Client: What are we binding, and what is the starting point?

Consultant: The target is the HTH LytTR-type domain-containing protein from Filimonas zeae, or possibly one domain of it. The binder is a nanobody, and residue numbers simply run along each chain as shown, not by an antibody scheme. Both the structures and the changes in binding come from a computational model that scores predicted interfaces; nothing here is measured.

Target sequence: MLIEGGKIYSTVITTTESILIRKPLTQLHQTVGYVQFCRVHTAYVVSLDHIVFFTAELINLGSREVPIGRTYREAFYKRITFLGE

Starting binder sequence: EVQLVESGGGLVQPGGSLRLSCAASGFTVSDYEIAWFRQAPGKEREGVSGINTDFRLTYYADSVKGRFTISSDNAKNTVYLQMNSLRPEDTAVYYCARLKVGGFSRGREEVYDYWGKGTLVTVSS

Client: How does the starting design sit on the target?

Consultant: In the model, it leans on a strand, Val52 to Phe54, and on a nearby helix that includes Tyr77, Ile80, Thr81 and Leu83. From the binder's CDR2, Phe55 lies against target Phe54, Thr55, Ala56 and Tyr77, while Leu57 meets Phe54, Tyr77 and Thr81. From CDR3, binder Phe104 pairs backbone to backbone with target Phe54 and also covers Ile80. Binder Val101 rests on Phe53. The side chains of Ser105, Arg106 and Arg108 hydrogen-bond to the target backbone at Val52, Leu48 and Asp49 respectively. In the framework, the Lys65 side chain does the same at Gly84 and Glu85.

Client: The first candidate carries L57P in CDR2 and S105D in CDR3. Is it predicted to improve on the best design so far?

Consultant: No, the prediction is a step backward, so the starting design stays. Leu57 had filled a greasy spot by target Phe54, Tyr77 and Thr81, and Ser105 had bonded to the Val52 backbone while touching Phe53. The model places neither new residue reliably. A likely reason is that proline offers less nonpolar surface than leucine and aspartate brings a charge next to Phe53, but the two effects can't be separated.

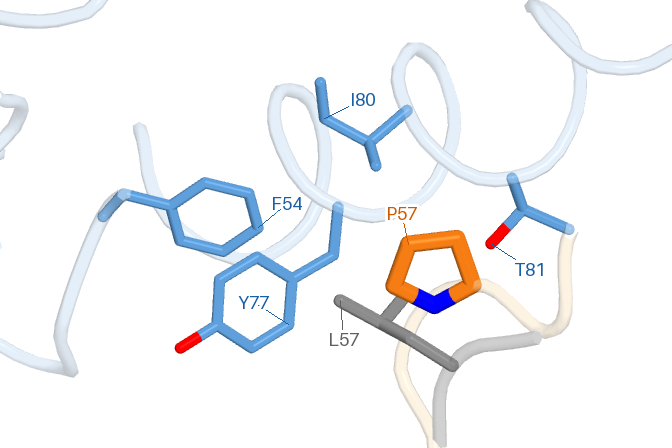
Close-up of L57P laid onto the earlier design's pose, with the old side chain in gray, the new one in orange and target residues Phe54, Tyr77, Ile80 and Thr81 in blue. Dashes in these pictures mark polar contacts in a single prediction; some don't hold up in repeat predictions, and the text doesn't count them.

Client: Take L57V alone. Would it likely compromise the binder's hold?

Consultant: Yes, the hold is predicted to weaken, and the starting design remains the best so far. Only one residue changes, so the loss belongs to it. Valine is still nonpolar but smaller than leucine, so it probably covers less of target Phe54, Tyr77 and Thr81. Its own contacts can't be read with confidence.

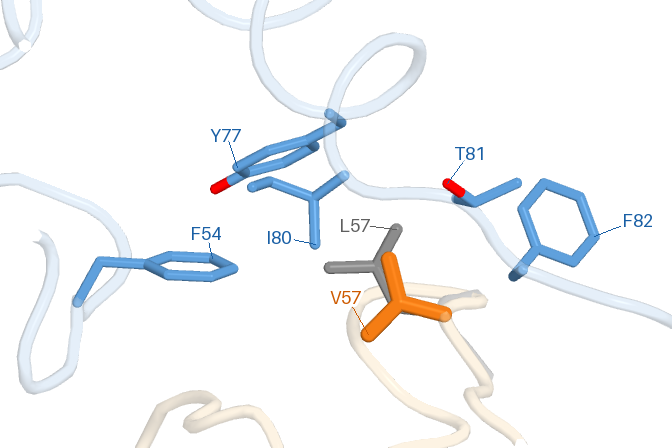
Close-up of L57V with target residues Phe54, Tyr77, Ile80, Thr81 and Phe82.

Client: Next is F55N with T58N, both in CDR2. Is that a stronger or weaker binder than the best design so far?

Consultant: Weaker, by prediction, and it is set aside. Phe55 had spread over target Phe54, Thr55, Ala56 and Tyr77, whereas Thr58 only grazed Thr81. Asparagine is polar and has no aromatic ring, which probably suits the first of those spots poorly. The model gives no dependable placement for either asparagine, and the pair was tested only together.

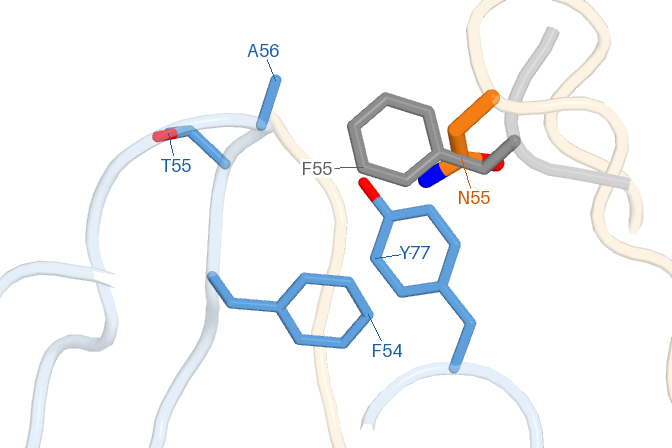
Close-up of F55N with target residues Phe54, Thr55, Ala56 and Tyr77.

Client: If F55L were made together with R108G in CDR3, would the binder lose grip?

Consultant: Yes, its grip is expected to loosen, so the starting design still leads. Leucine keeps position 55 nonpolar but gives up the ring that lay against target Phe54 and Tyr77. Glycine removes the Arg108 side chain, and with it any side-chain bond to the Asp49 backbone. Either loss could matter, and this pairing doesn't say which does.

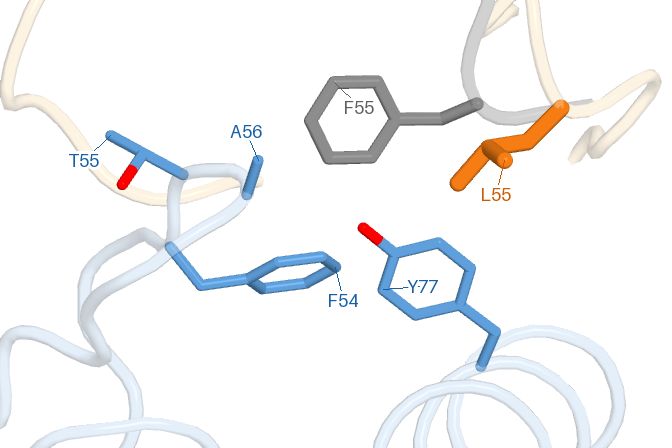
Close-up of F55L laid onto the earlier design's pose, with target residues Phe54, Thr55, Ala56 and Tyr77.

Client: Now two CDR3 substitutions, F104Y and R108F. What happens to predicted affinity?

Consultant: Predicted affinity falls, and the candidate is dropped. Phe104 had covered target Phe54 and Ile80; tyrosine keeps the ring but adds a polar hydroxyl. Phenylalanine at 108 can't replace arginine's side-chain hydrogen bond to the Asp49 backbone, which may be the costlier change. The model is unsure where both new side chains sit, so that stays a guess.

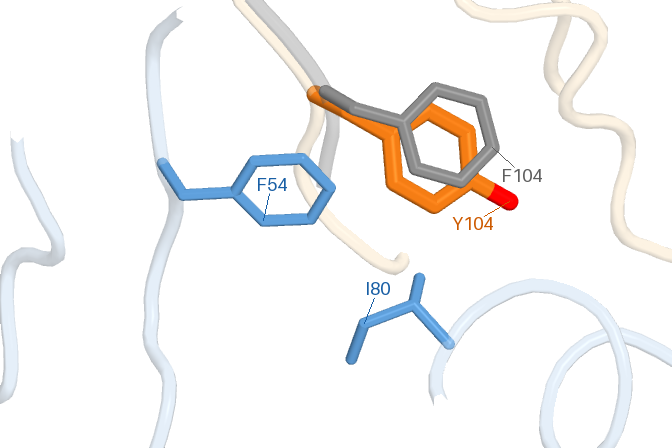
Close-up of F104Y with target residues Phe54 and Ile80.

Client: What about G102N with F104I, also in CDR3? Is it an improvement?

Consultant: No, it is predicted to be on par, so the starting design is kept. Isoleucine 104 holds the backbone pairing with target Phe54 and still touches that residue, but no longer reaches Ile80. Asparagine 102 brushes Phe54 and Thr55, where glycine had brushed only Thr55. Elsewhere, Lys65 loses its contacts with Glu85, and Ser105 loses its touch on Phe53. Those losses don't show in the outcome, and the contacts don't explain why.

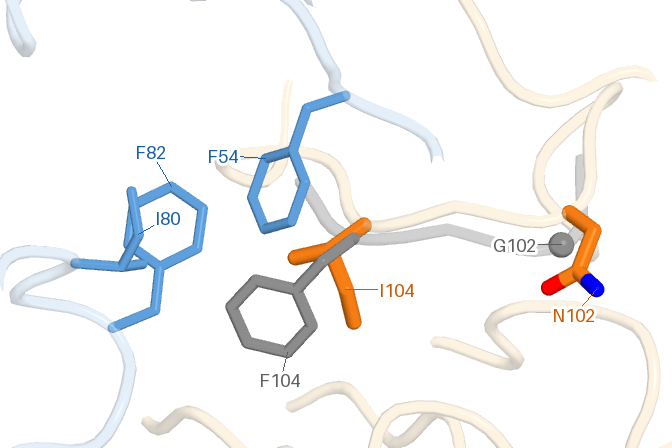
Close-up of F104I and G102N with target residues Phe54, Ile80 and Phe82.

Client: Consider F55Y in CDR2 with F104H in CDR3. Would that likely compromise the hold?

Consultant: Yes, the model expects a weaker hold, and the best design so far is unchanged. Both phenylalanines had met nonpolar surface, Phe55 around target Phe54 and Tyr77, Phe104 around Phe54 and Ile80. Tyrosine and histidine are both more polar, which is a plausible cost here. Neither lands in a pose worth trusting, and the blame can't be divided.

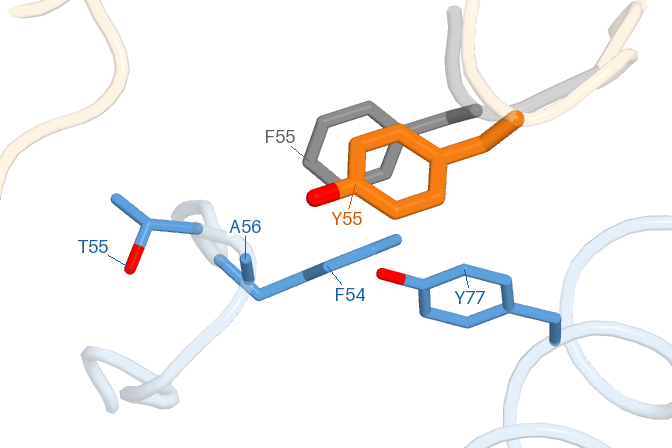
Close-up of F55Y laid onto the earlier design's pose, with target residues Phe54, Thr55, Ala56 and Tyr77.

Client: Then G102Q by itself. Stronger or weaker?

Consultant: Stronger, by prediction, so this becomes the best design so far and Gln102 is carried forward. The contacts don't explain it: glutamine only skims target Thr55, much as glycine did, and Arg106 even loses its hydrogen bond to the Leu48 backbone. The gain can be credited to the substitution, but its cause stays open.

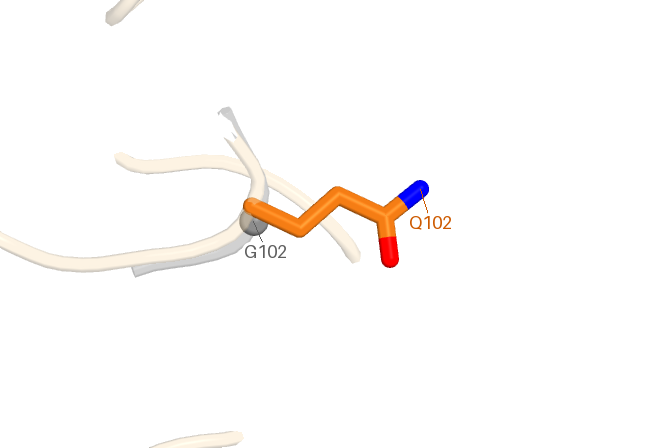
Close-up of G102Q, with no target residue close enough to be drawn.

Client: Starting from that design, Q102N comes with S105E. Would this one lose grip on the target?

Consultant: Yes, and by a wide margin in the prediction, so Gln102 and Ser105 both stay. Ser105 is small and had bonded through its side chain to the Val52 backbone while resting on target Phe53. Glutamate is larger and negatively charged, probably a poor neighbor for that aromatic residue. Neither new side chain is placed with confidence, and the change at 102 may share the blame.

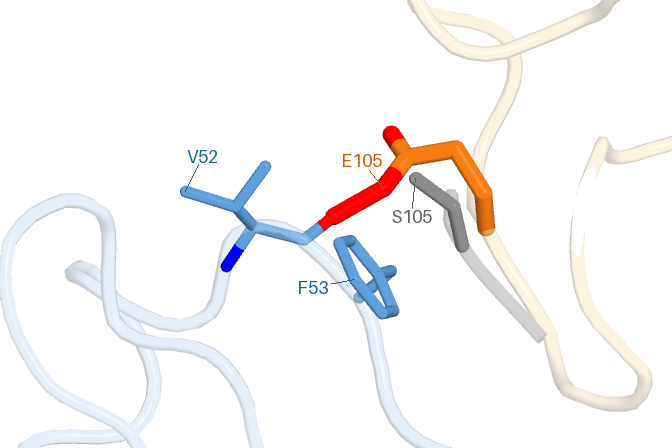
Close-up of S105E with target residues Val52 and Phe53.

Client: How does R106V, alone in CDR3, change predicted affinity?

Consultant: Predicted affinity holds steady, and the Gln102 design stays the best so far. Arg106 had been lying against target Leu83; valine shows no lasting contact with the target. Valine's shorter side chain probably can't reach Leu83, yet the model sees little cost, which suggests that arginine's contact there was contributing little.

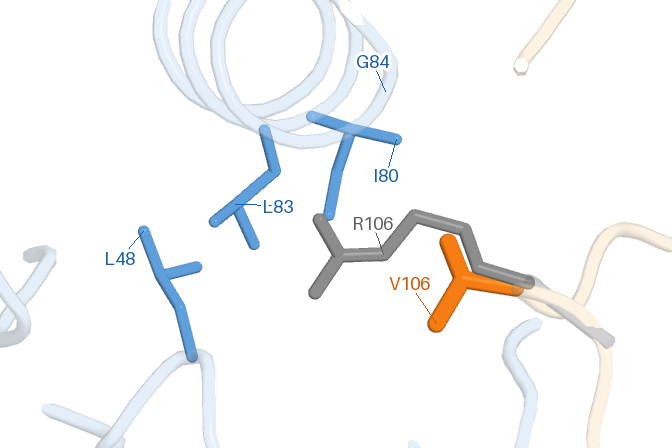
Close-up of R106V with target residues Leu48, Ile80, Leu83 and Gly84.

Client: Try F55Y with F104L. Is that an improvement over the best design so far?

Consultant: No, it is a large step backward in the prediction, and nothing is carried forward. Tyrosine puts a hydroxyl into the surroundings of target Phe54, Thr55, Ala56 and Tyr77, and leucine takes the ring away from Phe54 and Ile80. Both changes may hurt, but the modelled positions are too uncertain to show how.

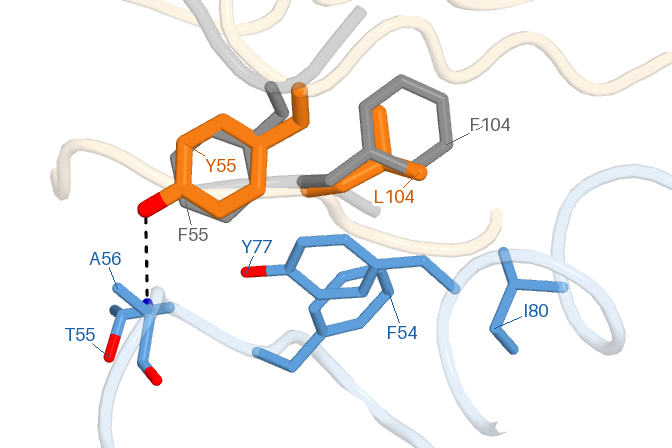
Close-up of F55Y and F104L with target residues Phe54, Thr55, Ala56, Tyr77 and Ile80.

Client: Here is F104I without any partner. Would it likely compromise the hold?

Consultant: Yes, a weaker hold is predicted, so Phe104 stays. With nothing else changed, the loss belongs to this substitution. Isoleucine is nonpolar but lacks the aromatic ring that had met target Phe54 and Ile80, a reasonable explanation though not a proven one, since its new pose is unclear. Paired with G102N in the starting design, the same substitution came out level, so its cost may depend on what surrounds it.

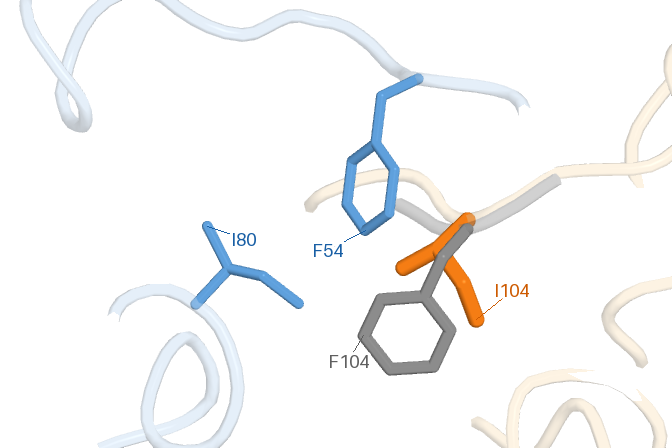
Close-up of F104I with target residues Phe54 and Ile80.

Client: F104Y returns, now with V111L, also in CDR3. Stronger or weaker?

Consultant: Weaker, by prediction, and the best design so far stands. Tyrosine 104 actually keeps the backbone pairing with target Phe54 and the contacts with Phe54 and Ile80. Leucine 111 touches Val52, where valine had touched Phe53. Around them, Leu57 gains Thr81, but Val101 loses Thr55 and Ser105 loses its hydrogen bond to the Val52 backbone. That lost bond may explain the drop, though which substitution causes it is unknown.

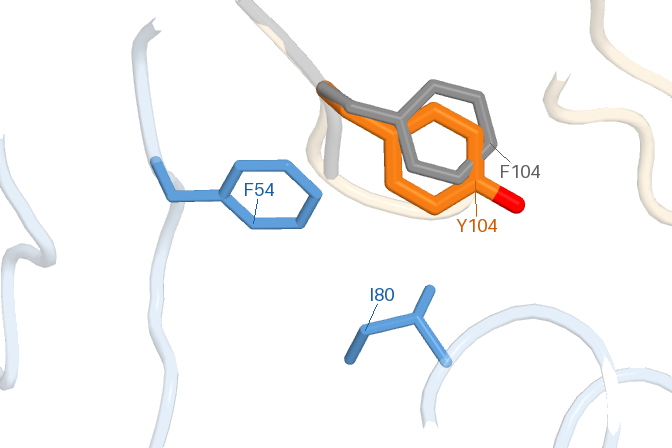
Close-up of F104Y with target residues Phe54 and Ile80.

Client: If F55Y and F104Y were made together, would the binder lose grip?

Consultant: Yes, its grip is predicted to loosen, so both phenylalanines remain. Each substitution keeps a ring and adds a hydroxyl, one near target Phe54, Thr55, Ala56 and Tyr77, the other near Phe54 and Ile80. The added polarity is the likeliest reason, but the model settles on no clear pose for either tyrosine.

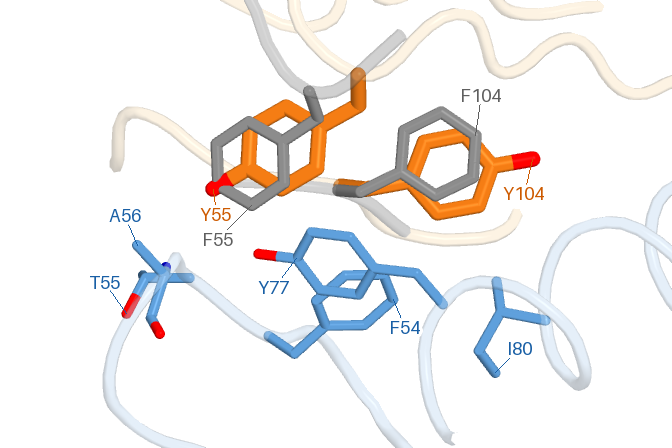
Close-up of F55Y and F104Y with target residues Phe54, Thr55, Ala56, Tyr77 and Ile80.

Client: Next, L57F in CDR2 with V111A in CDR3. What does that do to predicted affinity?

Consultant: Predicted affinity rises; this is the new best design so far, and both substitutions are carried forward. Phenylalanine 57 meets target Phe54, Tyr77 and Ile80, where leucine had met only the first two. Alanine 111 touches Val52 as well as Phe53. Leu99 and Glu110 also pick up contacts, on Phe53 and Val52, while Phe104 lets go of Ile80. A larger aromatic side chain at 57 probably suits this nonpolar patch, but the share due to each substitution is unknown.

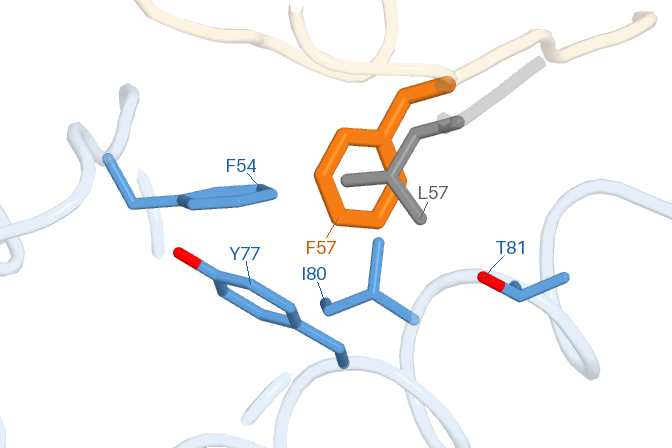
Close-up of L57F with target residues Phe54, Tyr77, Ile80 and Thr81.

Client: On top of that come D54G in CDR2 and R106L in CDR3. Is this an improvement?

Consultant: Yes, a predicted improvement, so both substitutions are kept. Position 54 has no steady contact with the target before or after. Arg106 had touched target Leu83 and bonded through its side chain to that residue's backbone; leucine gives up the bond but keeps the contact. Two nonpolar side chains meeting there is a sensible reason for the gain, though D54G may contribute too. Lys100 also gains a contact with Phe53.

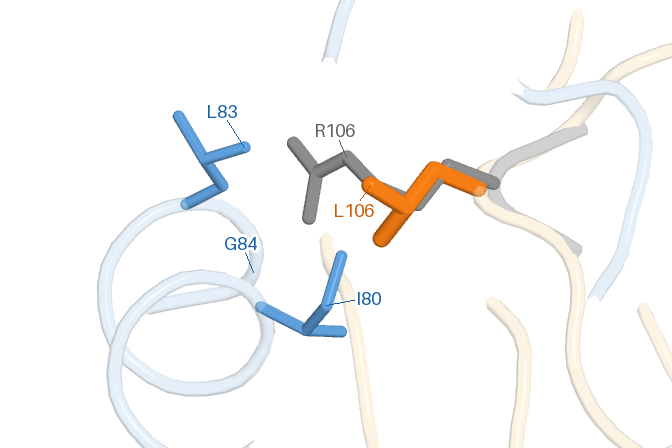
Close-up of R106L with target residues Ile80, Leu83 and Gly84.

Client: So which design ends up best?

Consultant: That last one, which carries D54G, L57F, G102Q, R106L and V111A. It is predicted to bind far better than the starting design, with moderate confidence in its interface.

Final binder sequence: EVQLVESGGGLVQPGGSLRLSCAASGFTVSDYEIAWFRQAPGKEREGVSGINTGFRFTYYADSVKGRFTISSDNAKNTVYLQMNSLRPEDTAVYYCARLKVQGFSLGREEAYDYWGKGTLVTVSS

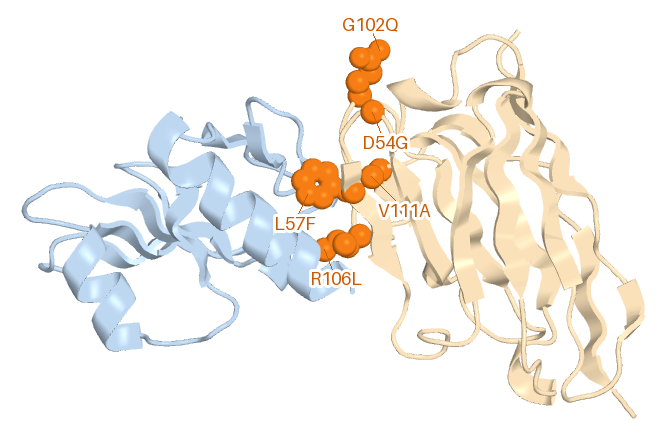
The whole final complex, with the target in pale blue, the binder in pale orange and the side chains that differ from the start shown as orange spheres.

Client: What does this target want from a binder?

Consultant: The predictions favor a nonpolar, largely aromatic core set against target Phe54, Tyr77 and Ile80. At 57, they favor a large nonpolar side chain: valine alone is worse, while phenylalanine appears in a better design, although alongside V111A. At 55, phenylalanine is the safe choice, since asparagine, leucine and tyrosine all sit in weaker candidates, though always with a partner. At 104, phenylalanine is also favored. Isoleucine alone is worse, while tyrosine, histidine and leucine fare poorly in combinations.

Around that core, the predictions favor a small, uncharged serine at 105, bonding to the Val52 backbone; both acidic replacements sit in losing pairs. Keeping Arg108 for its bond to the Asp49 backbone looks wise, though its losses are also shared. Position 106 is more tolerant: valine costs little, and leucine against Leu83 appears in a winning pair. At 111, alanine does well and leucine poorly, both in company. Glutamine at 102 helps by itself, for reasons the contacts don't show. What to avoid, then, is shrinking or adding polarity to the aromatic core, and placing acids beside Phe53.